The starting design was an antibody Fv directed against a polyketide synthase sequence from Mycobacterium, and it met the target through loops of both its heavy chain (HC) and its light chain (LC). All structures and binding effects described here were predicted computationally, and none was measured.

Target sequence: MKSYDEIEAMLAEQVADRTGTPANEVDRTRRFDKLGLDSADAVRLVGELEDFVGRPLSAALPYNYPTIEQLARCIANGDD

Starting design: VH: QITLKESGPTLVKPTQTLTLTCTFSGFSLDELLTAVSWIRQPPGKALEWLASIFGADIKEYNPSLKSRLTVTKDTSKNQVVLTMTNMDPVDTATYYCARNVAGEDAYWGQGTLVTVSS VL: DIQMTQSPSSLSTSVGDRVTITCRASQDINNFLAWYQQKPGKAPKLLIYDADKLQSGVASRFSGSGSGTDFTFTISSLQPEDVATYFCQQHRNGTLTFGQGTKLEIK

Folding the sequences together gives this model.
């Protein structure tokens, strides 16, 4: 089981890779579209998150939980 | 200016398939976090979500109705199409399409009443 | 499946009164809750998103609060144009569920 902190850090790294921002500077409460991610980035983010947590996830998750904090909490609580 | 408008038949017979088109302007489904949703409201009753479609051709359906629903899009025409099979008089409702971005900026069409009757 | 239980189902009160409407979710929905206003023959209008955030162009007398399972919608001073039905709506887990509505009338 991945913790909230582990999932949050993983998501921040994925966003950092796409935006060129250091991972510790990525705003965890800002919507993915405002962070500069496009639709292809969102699909990729879910794929990486599936591999990280070891179970299938809905590709719609970043649309319903559109910040790193919201998405990480959703996954950590099993509320997907 | 964001607008949405539902079009399609207003009278459908039991067992027939309903096809509704949402034509919209002022946004693109290719924008991240943008969804178009279909919601219905039977006369005097609560709203019921049917389906949503997103830019990456991601679709979500109300689980209790999923076997009867199909949602598709044509991004070049700014249209979303809902198909609902095996209509029954209990499906009589006003059908809406609506747009939102992550729970923000919700915009609704005016709705279209669909009556299911022999 | 997340059930939304809204109360009261109807409310009759006077211009200037404070109005309170509640919604309870059958499971934790964090802050993924919206409040809508619907007038007869019209589509719903979004008032509050993320439980407590006022939508642009909405009057400041409308407010929301709560998180988890218990949510409150408030009109601080009822105006004649606020006669409508009010709904809560959750959007956690990729599905949408609406409360049954509260019909608000003026005495």
């Amino acid at each position: 089981m991945k913790s909230y902190d582990e999932i949050e850090a993983m998501l921040a790294e994925q966003v950092a890779d796409r935006t060129g921002t250091p991972a510790n500077e990525v705003d965890r409460t800002r919507r993915f579209d405002k962070l500069g991610l496009d639709s292809a980035d969102a699909v990729r983010l879910v794929g990486e998150l599936e591999d990280f947590v070891g179970r299938p996830l809905s590709a719609a998750l970043p649309y319903n939980y559109p910040t790193i904090e919201q998405l990480a909490r959703c996954i950590a609580n099993g509320d997907d | 200016q964001i607008t949405l408008k539902e079009s399609g038949p207003t009278l459908v017979k039991p067992t027939q398939t309903l096809t509704l088109t949402c034509t919209f302007s002022g946004f693109s489904l290719d924008e991240l976090l943008t969804a178009v949703s279909w919601i219905r409201q039977p006369p005097g009753k609560a709203l019921e979500w049917l389906a949503s479609i997103f830019g990456a051709d991601i679709k979500e359906y109300n689980p209790s109705l999923k076997s009867r629903l199909t949602v598709t899009k044509d991004t070049s025409k700014n249209q979303v199409v809902l198909t609902m099979t095996n209509m029954d008089p209990v499906d009589t409702a006003t059908y809406y399409c609506a747009r939102n971005v992550a729970g923000e900026d919700a915009y609704w069409g005016q709705g279209t009443l669909v009556t299911v009757s022999s | 499946d997340i059930q939304m239980t809204q109360s009261p189902s109807s409310l009759s009160t006077s211009v200037g009164d404070r109005v309170t409407i509640t919604c309870r979710a059958s499971q934790d929905i964090n802050n993924f809750l919206a409040w809508y206003q619907q007038k007869p023959g019209k589509a719903p209008k979004l008032l509050i998103y993320d439980a407590d955030k006022l939508q642009s162009g909405v009057a400041s007398r409308f407010s929301g609060s709560g998180s988890g399972t218990d949510f409150t919608f408030t009109i601080s001073s009822l105006q004649p144009e606020d006669v409508a039905t009010y709904f809560c709506q959750q959007h956690r887990n990729g599905t949408l569920t609406f409360g049954q509505g509260t019909k608000l009338e003026i005495k």

Numbering runs sequentially along each chain, and residues without an HC or LC label belong to the target. In CDR-H1, HC Leu32 and HC Leu33 lay against the surface around Asp33 and Tyr63, while HC Asp30 made a backbone hydrogen bond to Ser39. In CDR-H2, HC Phe54 and HC Ile58 together covered Ala59, Ala60 and Tyr63. LC Phe32 and LC Asn93 met Tyr65, and LC Arg92 formed a salt bridge with Asp79. Each trial was built on, and compared with, the incumbent, the best design up to that point.

Trial 1 combined HC Leu33Gln/LC Asn31Phe. The leucine had packed against target Arg31, Asp33, Tyr63 and Pro66, whereas the CDR-L1 asparagine only grazed Gln70. Predicted affinity decreased sharply. No reliable pose emerged, so the new contacts were unknown. A polar amide may have been a poor substitute for leucine's hydrocarbon, but the two mutations were not separated.

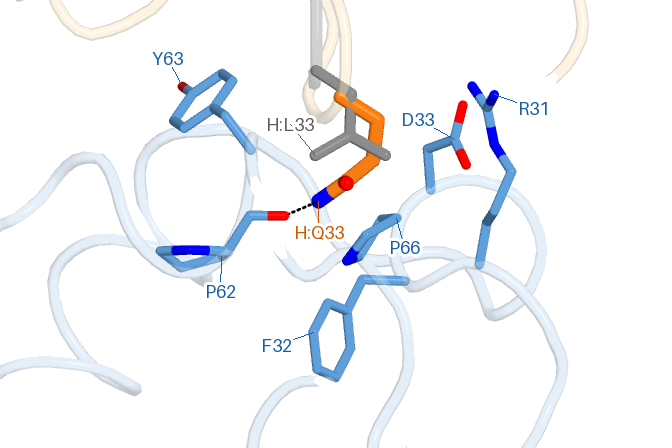
HC Leu33Gln, with the old side chain in gray, the new one in orange, and target residues including Arg31, Asp33, Tyr63 and Pro66 in blue. In every panel, a dashed line is a polar contact in that particular model; a bond that most other predictions lack is treated as absent in the text.

Trial 2, HC Leu33Lys/Thr34Met, replaced the same leucine and a neighbouring threonine that lightly touched target Tyr63. The variant underperformed in silico and could not be placed on the target with confidence. A lysine near Arg31 might have been repelled, although the methionine could also have contributed.

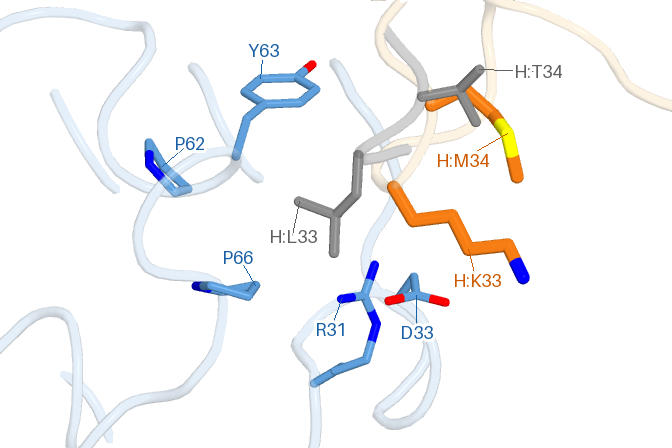
HC Leu33Lys/Thr34Met beside target Arg31, Asp33, Pro62, Tyr63 and Pro66.

Trial 3 introduced HC Leu32Ile/Ala35Lys in CDR-H1. The leucine had contacted target Phe32, Asp33, Leu37, Asp38 and Tyr63, and the alanine had no stable partner. Predicted affinity increased, and the variant became the incumbent. The isoleucine exchanged Phe32 and Tyr63 for Ser39 and Ala42, while the lysine hydrogen-bonded to Asn64, as HC Glu60 now did too. The long amine-tipped side chain plausibly reached a polar group that alanine could not, but neither mutation was tested alone.

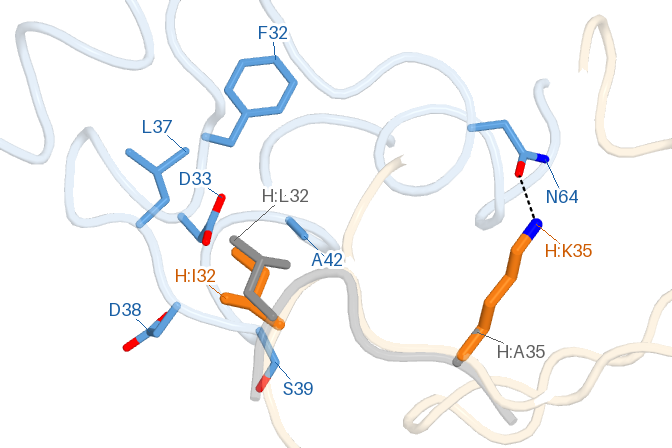
HC Leu32Ile/Ala35Lys with target Phe32, Asp33, Leu37, Asp38, Ser39, Ala42 and Asn64.

In trial 4, HC Leu33Tyr/Thr34Phe placed two aromatic rings in CDR-H1. In the incumbent, the leucine rested on target Phe32, Asp33, Pro62 and Tyr63, and the threonine skimmed Tyr63. The pair was expected to reduce affinity. Both rings kept the partners of the residues they replaced, while LC Asn93 lost its hydrogen bond to Tyr65 and LC Asn30 gained one to Arg73. The added bulk may have disturbed the wider fit without improving local packing.

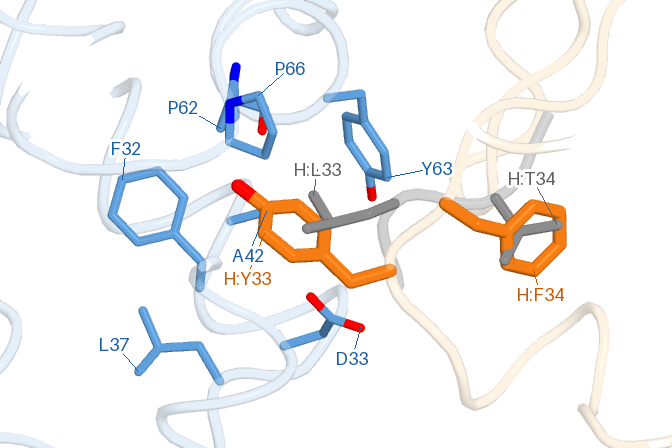
HC Leu33Tyr/Thr34Phe near target Phe32, Asp33, Pro62 and Tyr63.

Trial 5, HC Glu60Gln, neutralized the CDR-H2 glutamate that hydrogen-bonded to target Asn64. Predicted affinity was essentially unchanged, and the mutation was not retained. The glutamine made only marginal contact with Asn64, suggesting that this hydrogen bond had contributed little.

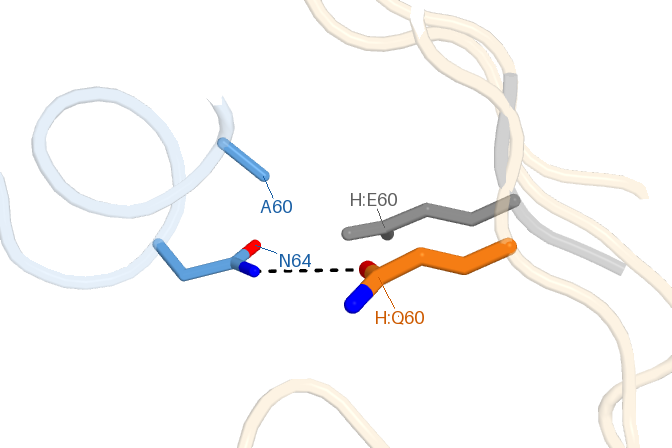
HC Glu60Gln with target Ala60 and Asn64.

Trial 6 tested HC Glu60Trp/Asp105Trp, replacing that glutamate and a CDR-H3 aspartate that formed a salt bridge with target Arg31. The variant underperformed by a wide margin in silico and yielded no dependable pose. Because glutamine had been tolerated at HC position 60, the likelier causes were the bulk of the tryptophans, the removal of the charge facing Arg31, or both.

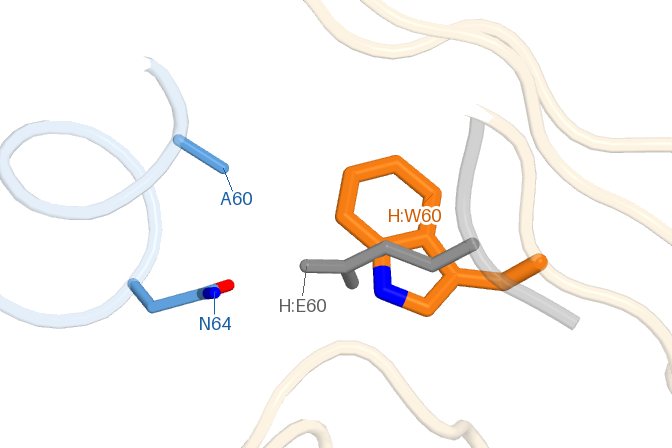
HC Glu60Trp with target Ala60 and Asn64.

Trial 7, HC Glu104Arg/LC Arg92Tyr, altered two salt-bridging residues: the CDR-H3 glutamate paired with target Arg31 and the CDR-L3 arginine paired with Asp79. A large decrease in predicted affinity followed. The new arginine brought positive charge close to Arg31, while the tyrosine packed against Tyr65 and Asp79 and hydrogen-bonded to the latter. Trading two ion pairs for a repulsion and a neutral contact probably explained the loss.

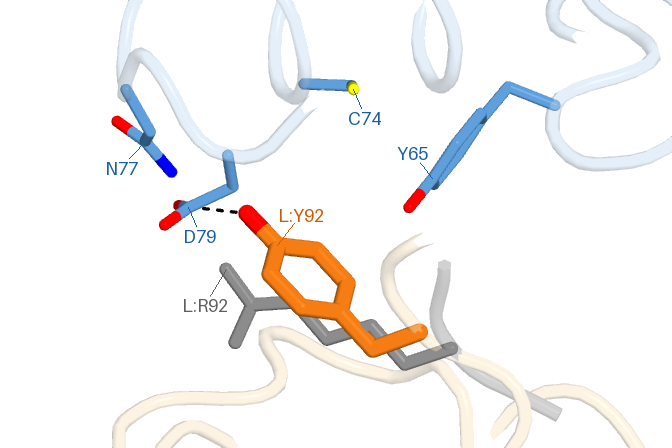
LC Arg92Tyr beside target Tyr65, Cys74, Asn77 and Asp79.

Trial 8 made the single mutation HC Gly55Trp at a CDR-H2 position with no persistent target contact. It outperformed the incumbent in silico and was carried forward. The indole lay across Ser39, Ala42, Ala60, Pro62 and Tyr63, and the binder shifted, bringing HC Lys35 onto Tyr63 and breaking the bond between HC Glu60 and Asn64. This patch of mostly small side chains probably offered room to bury a broad, flat ring.

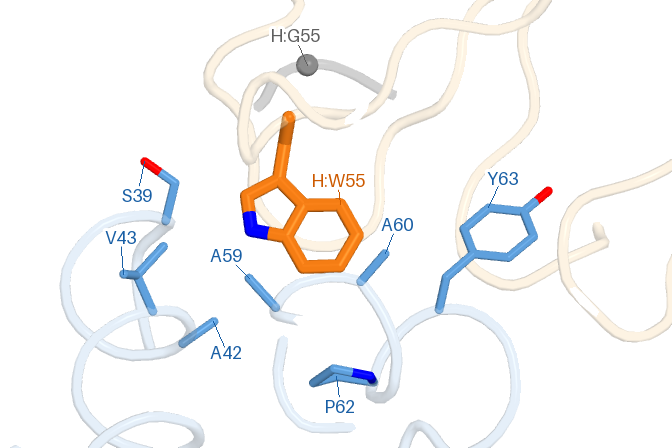
HC Gly55Trp with target Ser39, Ala42, Ala60, Pro62 and Tyr63.

Trial 9, HC Leu33Ile, moved the branch point of a side chain that now touched target Asp33 and Pro62. Predicted affinity decreased. The binder repositioned, with the isoleucine against Phe32, Leu37, Asp38, Ala42 and Tyr63, and the adjacent HC Ile32 no longer on Phe32 or Asp33. Branching close to the backbone may have rearranged the loop, so that the new packing came at a neighbour's expense.

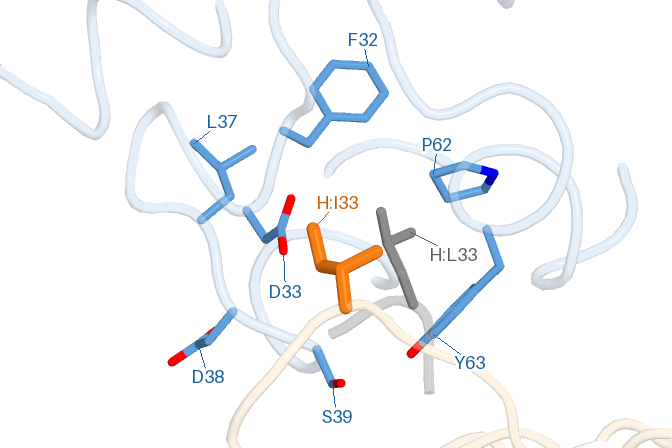
HC Leu33Ile among target Phe32, Asp33, Leu37, Asp38, Pro62 and Tyr63.

In trial 10, HC Ile32Asn put an amide where isoleucine had covered target Phe32, Asp33, Leu37, Asp38 and Ala42. The mutation was expected to reduce affinity. In an altered pose, the asparagine made only a backbone hydrogen bond to Ser39, and HC Trp55 left Ala42 and Ala60. Despite its two aspartates, this patch appeared to favour a nonpolar partner, presumably because of Phe32 and Leu37.

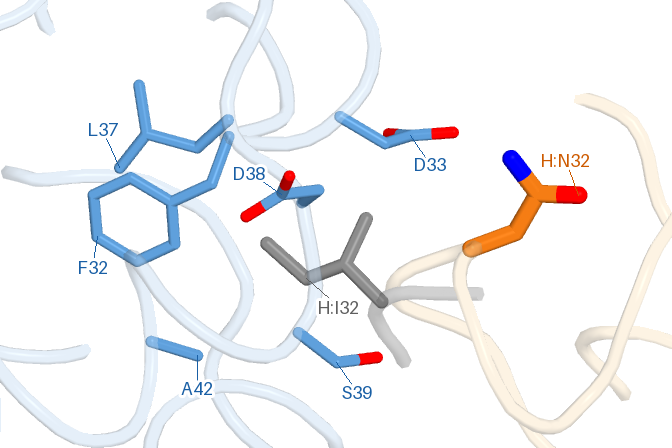
HC Ile32Asn with target Phe32, Asp33, Leu37, Asp38, Ser39 and Ala42.

Trial 11, HC Leu33Thr, substituted a small hydroxyl-bearing residue for the leucine on target Asp33 and Pro62. Predicted affinity decreased steeply. The threonine hydrogen-bonded to Asp33 and also touched Arg31, Phe32 and Pro66, but the binder moved: HC Glu31 approached the like-charged Asp33, and HC Trp55 lost Ala42 and Ala60. As with isoleucine, a beta-branched residue seemed to unsettle the pose, at a cost the new hydrogen bond did not offset.

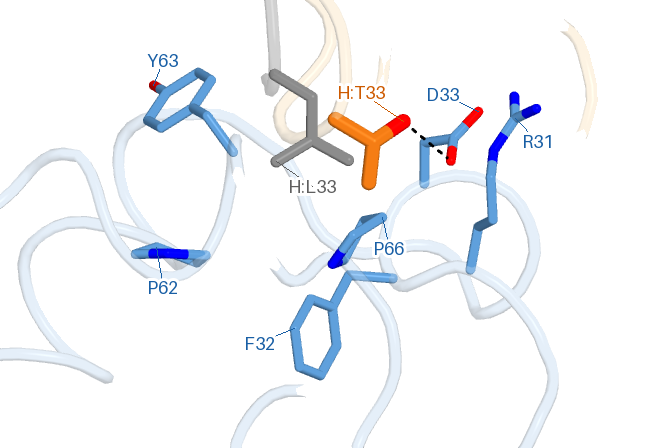
HC Leu33Thr near target Arg31, Phe32, Asp33, Pro62 and Pro66.

Trial 12, HC Phe54Tyr, added a hydroxyl to the CDR-H2 ring lying on target Ala60 and Tyr63. The variant performed on a par with the incumbent in silico and was not adopted. Tyrosine kept both contacts, which suggested that the ring did the work.

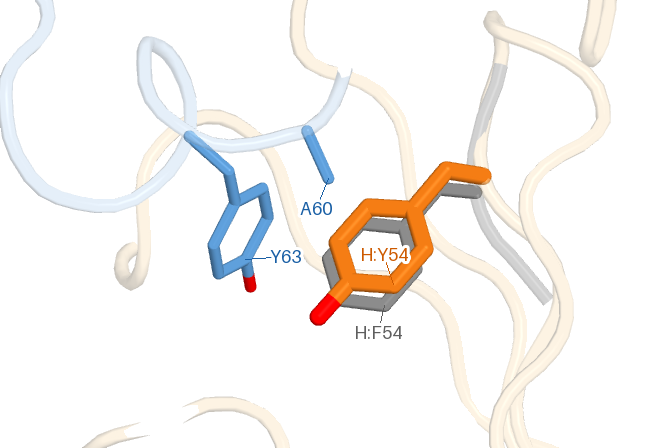
HC Phe54Tyr with target Ala60 and Tyr63.

Trial 13 combined HC Asp30Thr/Ala102Ile. The aspartate had made a backbone hydrogen bond to target Ser39, and the CDR-H3 alanine had sat against Arg31 and Pro66. Together the mutations were expected to reduce affinity substantially. Threonine preserved the Ser39 bond, and isoleucine contacted Tyr63 and Pro66 with a backbone hydrogen bond to Arg31. However, HC Trp55 lost Ala60 and Pro62, and HC Ile32 lost Phe32. The larger CDR-H3 side chain may have loosened this packing, though an effect of removing the aspartate's charge could not be excluded.

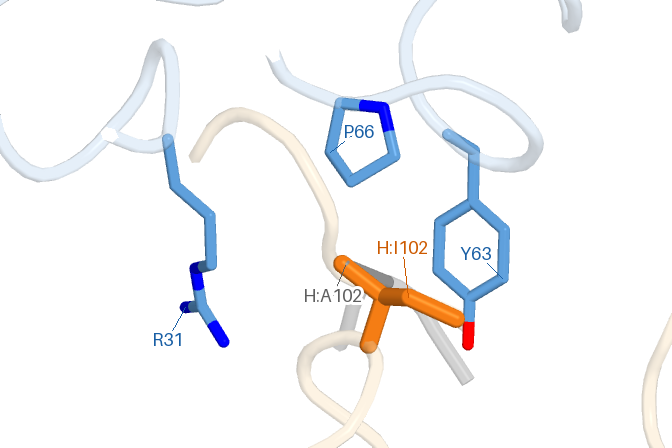
HC Ala102Ile beside target Arg31, Tyr63 and Pro66.

Trial 14 examined HC Asn100Lys/LC His91Phe. The CDR-H3 asparagine had only brushed target Tyr63, while the CDR-L3 histidine had a backbone hydrogen bond to Asn64. The variant underperformed in silico. Lysine remained peripheral, phenylalanine scarcely reached Asn64, and HC Gly103 lost its backbone hydrogen bond to Tyr63. The missing polar contacts were a plausible cause, but could not be assigned to one mutation.

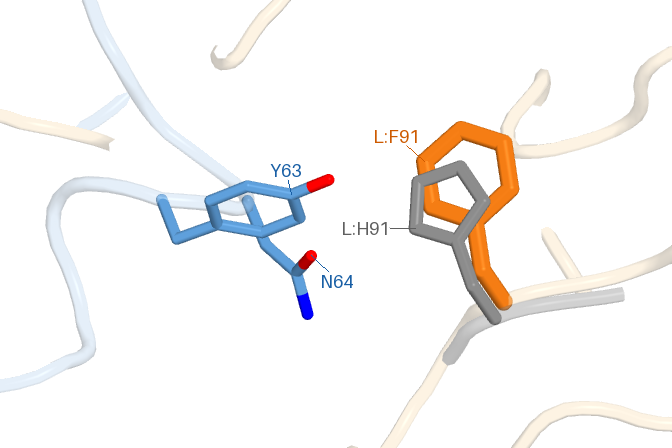
LC His91Phe with target Tyr63 and Asn64.

In trial 15, LC Phe32Tyr modified the CDR-L1 ring that packed against target Asn64 and Tyr65. Predicted affinity held about level, and the incumbent was kept. The tyrosine stayed on Tyr65 while LC His91 took up packing against Asn64, so the small rearrangements may have balanced out.

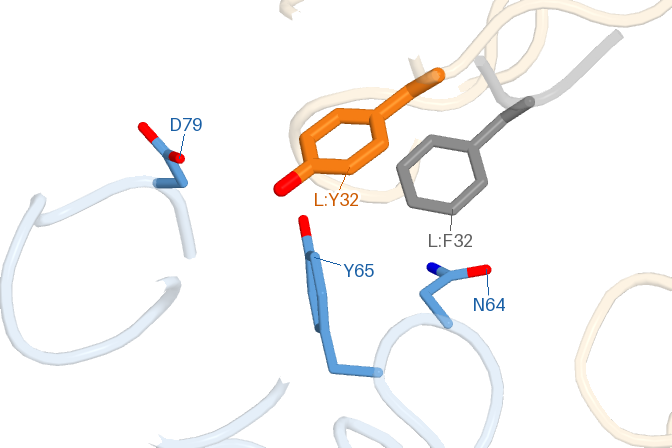
LC Phe32Tyr near target Asn64, Tyr65 and Asp79.

Trial 16, HC Val101Arg, replaced a CDR-H3 valine that made only glancing contact with target Arg31, Asp33 and Tyr63. Predicted affinity increased, making this variant the incumbent. The arginine formed a salt bridge with Asp33, and HC Ala102 gained a backbone hydrogen bond to Arg31 and packing against Tyr63. The longer side chain also came close to the positively charged Arg31, but the gains apparently outweighed that repulsion.

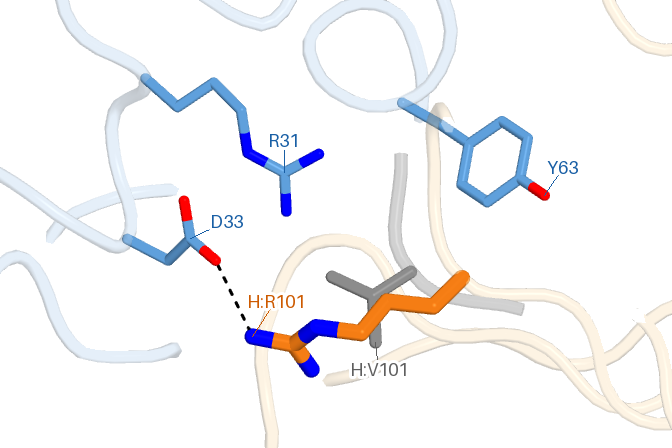
HC Val101Arg with target Arg31, Asp33 and Tyr63.

Trial 17, LC Arg92Met, put a neutral side chain in place of the arginine that held target Asp79 through a salt bridge and a hydrogen bond to its backbone. The variant underperformed in silico. Methionine made only faint contact with Asn64, Tyr65 and Asp79. Consistent with trial 7, the site seemed to require positive charge as well as reach.

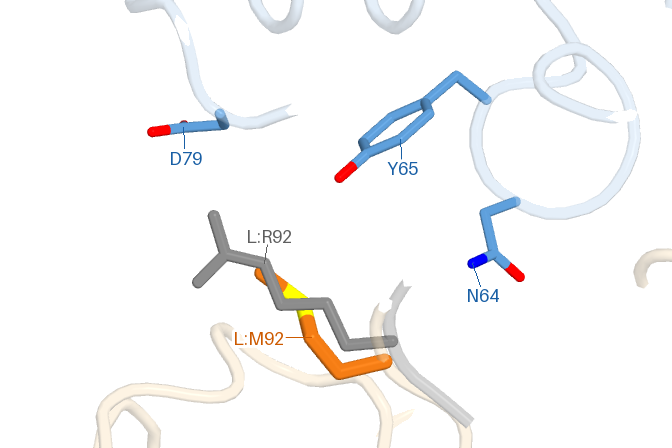
LC Arg92Met beside target Asn64, Tyr65 and Asp79.

The best design of the series came from trial 16 and carried HC Leu32Ile/Ala35Lys/Gly55Trp/Val101Arg with an unchanged LC. It far outperformed the starting design in silico, and its interface was modelled with confidence.

Final design: VH: QITLKESGPTLVKPTQTLTLTCTFSGFSLDEILTKVSWIRQPPGKALEWLASIFWADIKEYNPSLKSRLTVTKDTSKNQVVLTMTNMDPVDTATYYCARNRAGEDAYWGQGTLVTVSS VL: DIQMTQSPSSLSTSVGDRVTITCRASQDINNFLAWYQQKPGKAPKLLIYDADKLQSGVASRFSGSGSGTDFTFTISSLQPEDVATYFCQQHRNGTLTFGQGTKLEIK

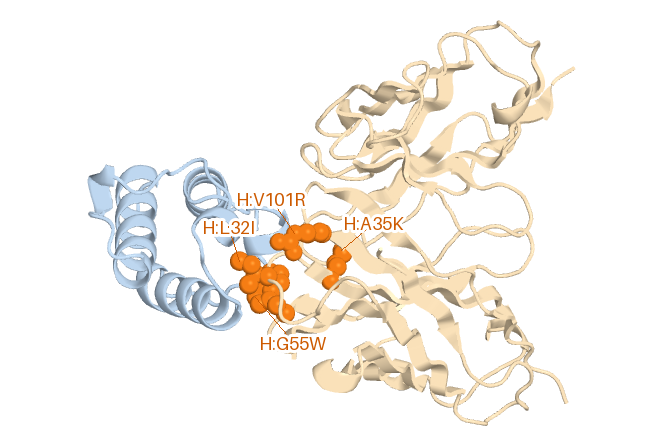
The whole final complex, with the target in pale blue, the binder in pale orange, and side chains that differ from the start as orange spheres.

Overall, the predictions favoured a closely fitted nonpolar core bordered by complementary charges. In the core, HC Ile32 supplied an aliphatic side chain for target Phe32 and Leu37, HC Leu33 lay against Pro62 and Pro66, and HC Trp55 spread a large ring between Ala42 and Tyr63. HC Ile58 covered Ala59 and Ala60, and either phenylalanine or tyrosine served at HC position 54 and LC position 32, facing Tyr63 and Tyr65 respectively. Around this core, the preferred design paired HC Arg101 with Asp33, HC Glu104 with Arg31 and LC Arg92 with Asp79. It also kept LC His91 hydrogen-bonded to Asn64 and HC Lys35 against Tyr63.

The predictions disfavoured a polar amide at HC position 32, a neutral residue at LC position 92, and every tested replacement of HC Leu33, even isoleucine. On the less direct evidence of paired mutations, they also argued against removing the acidic residues facing Arg31 or enlarging HC Ala102. New local contacts tended not to raise predicted affinity when they drew HC Ile32 or HC Trp55 away from the target.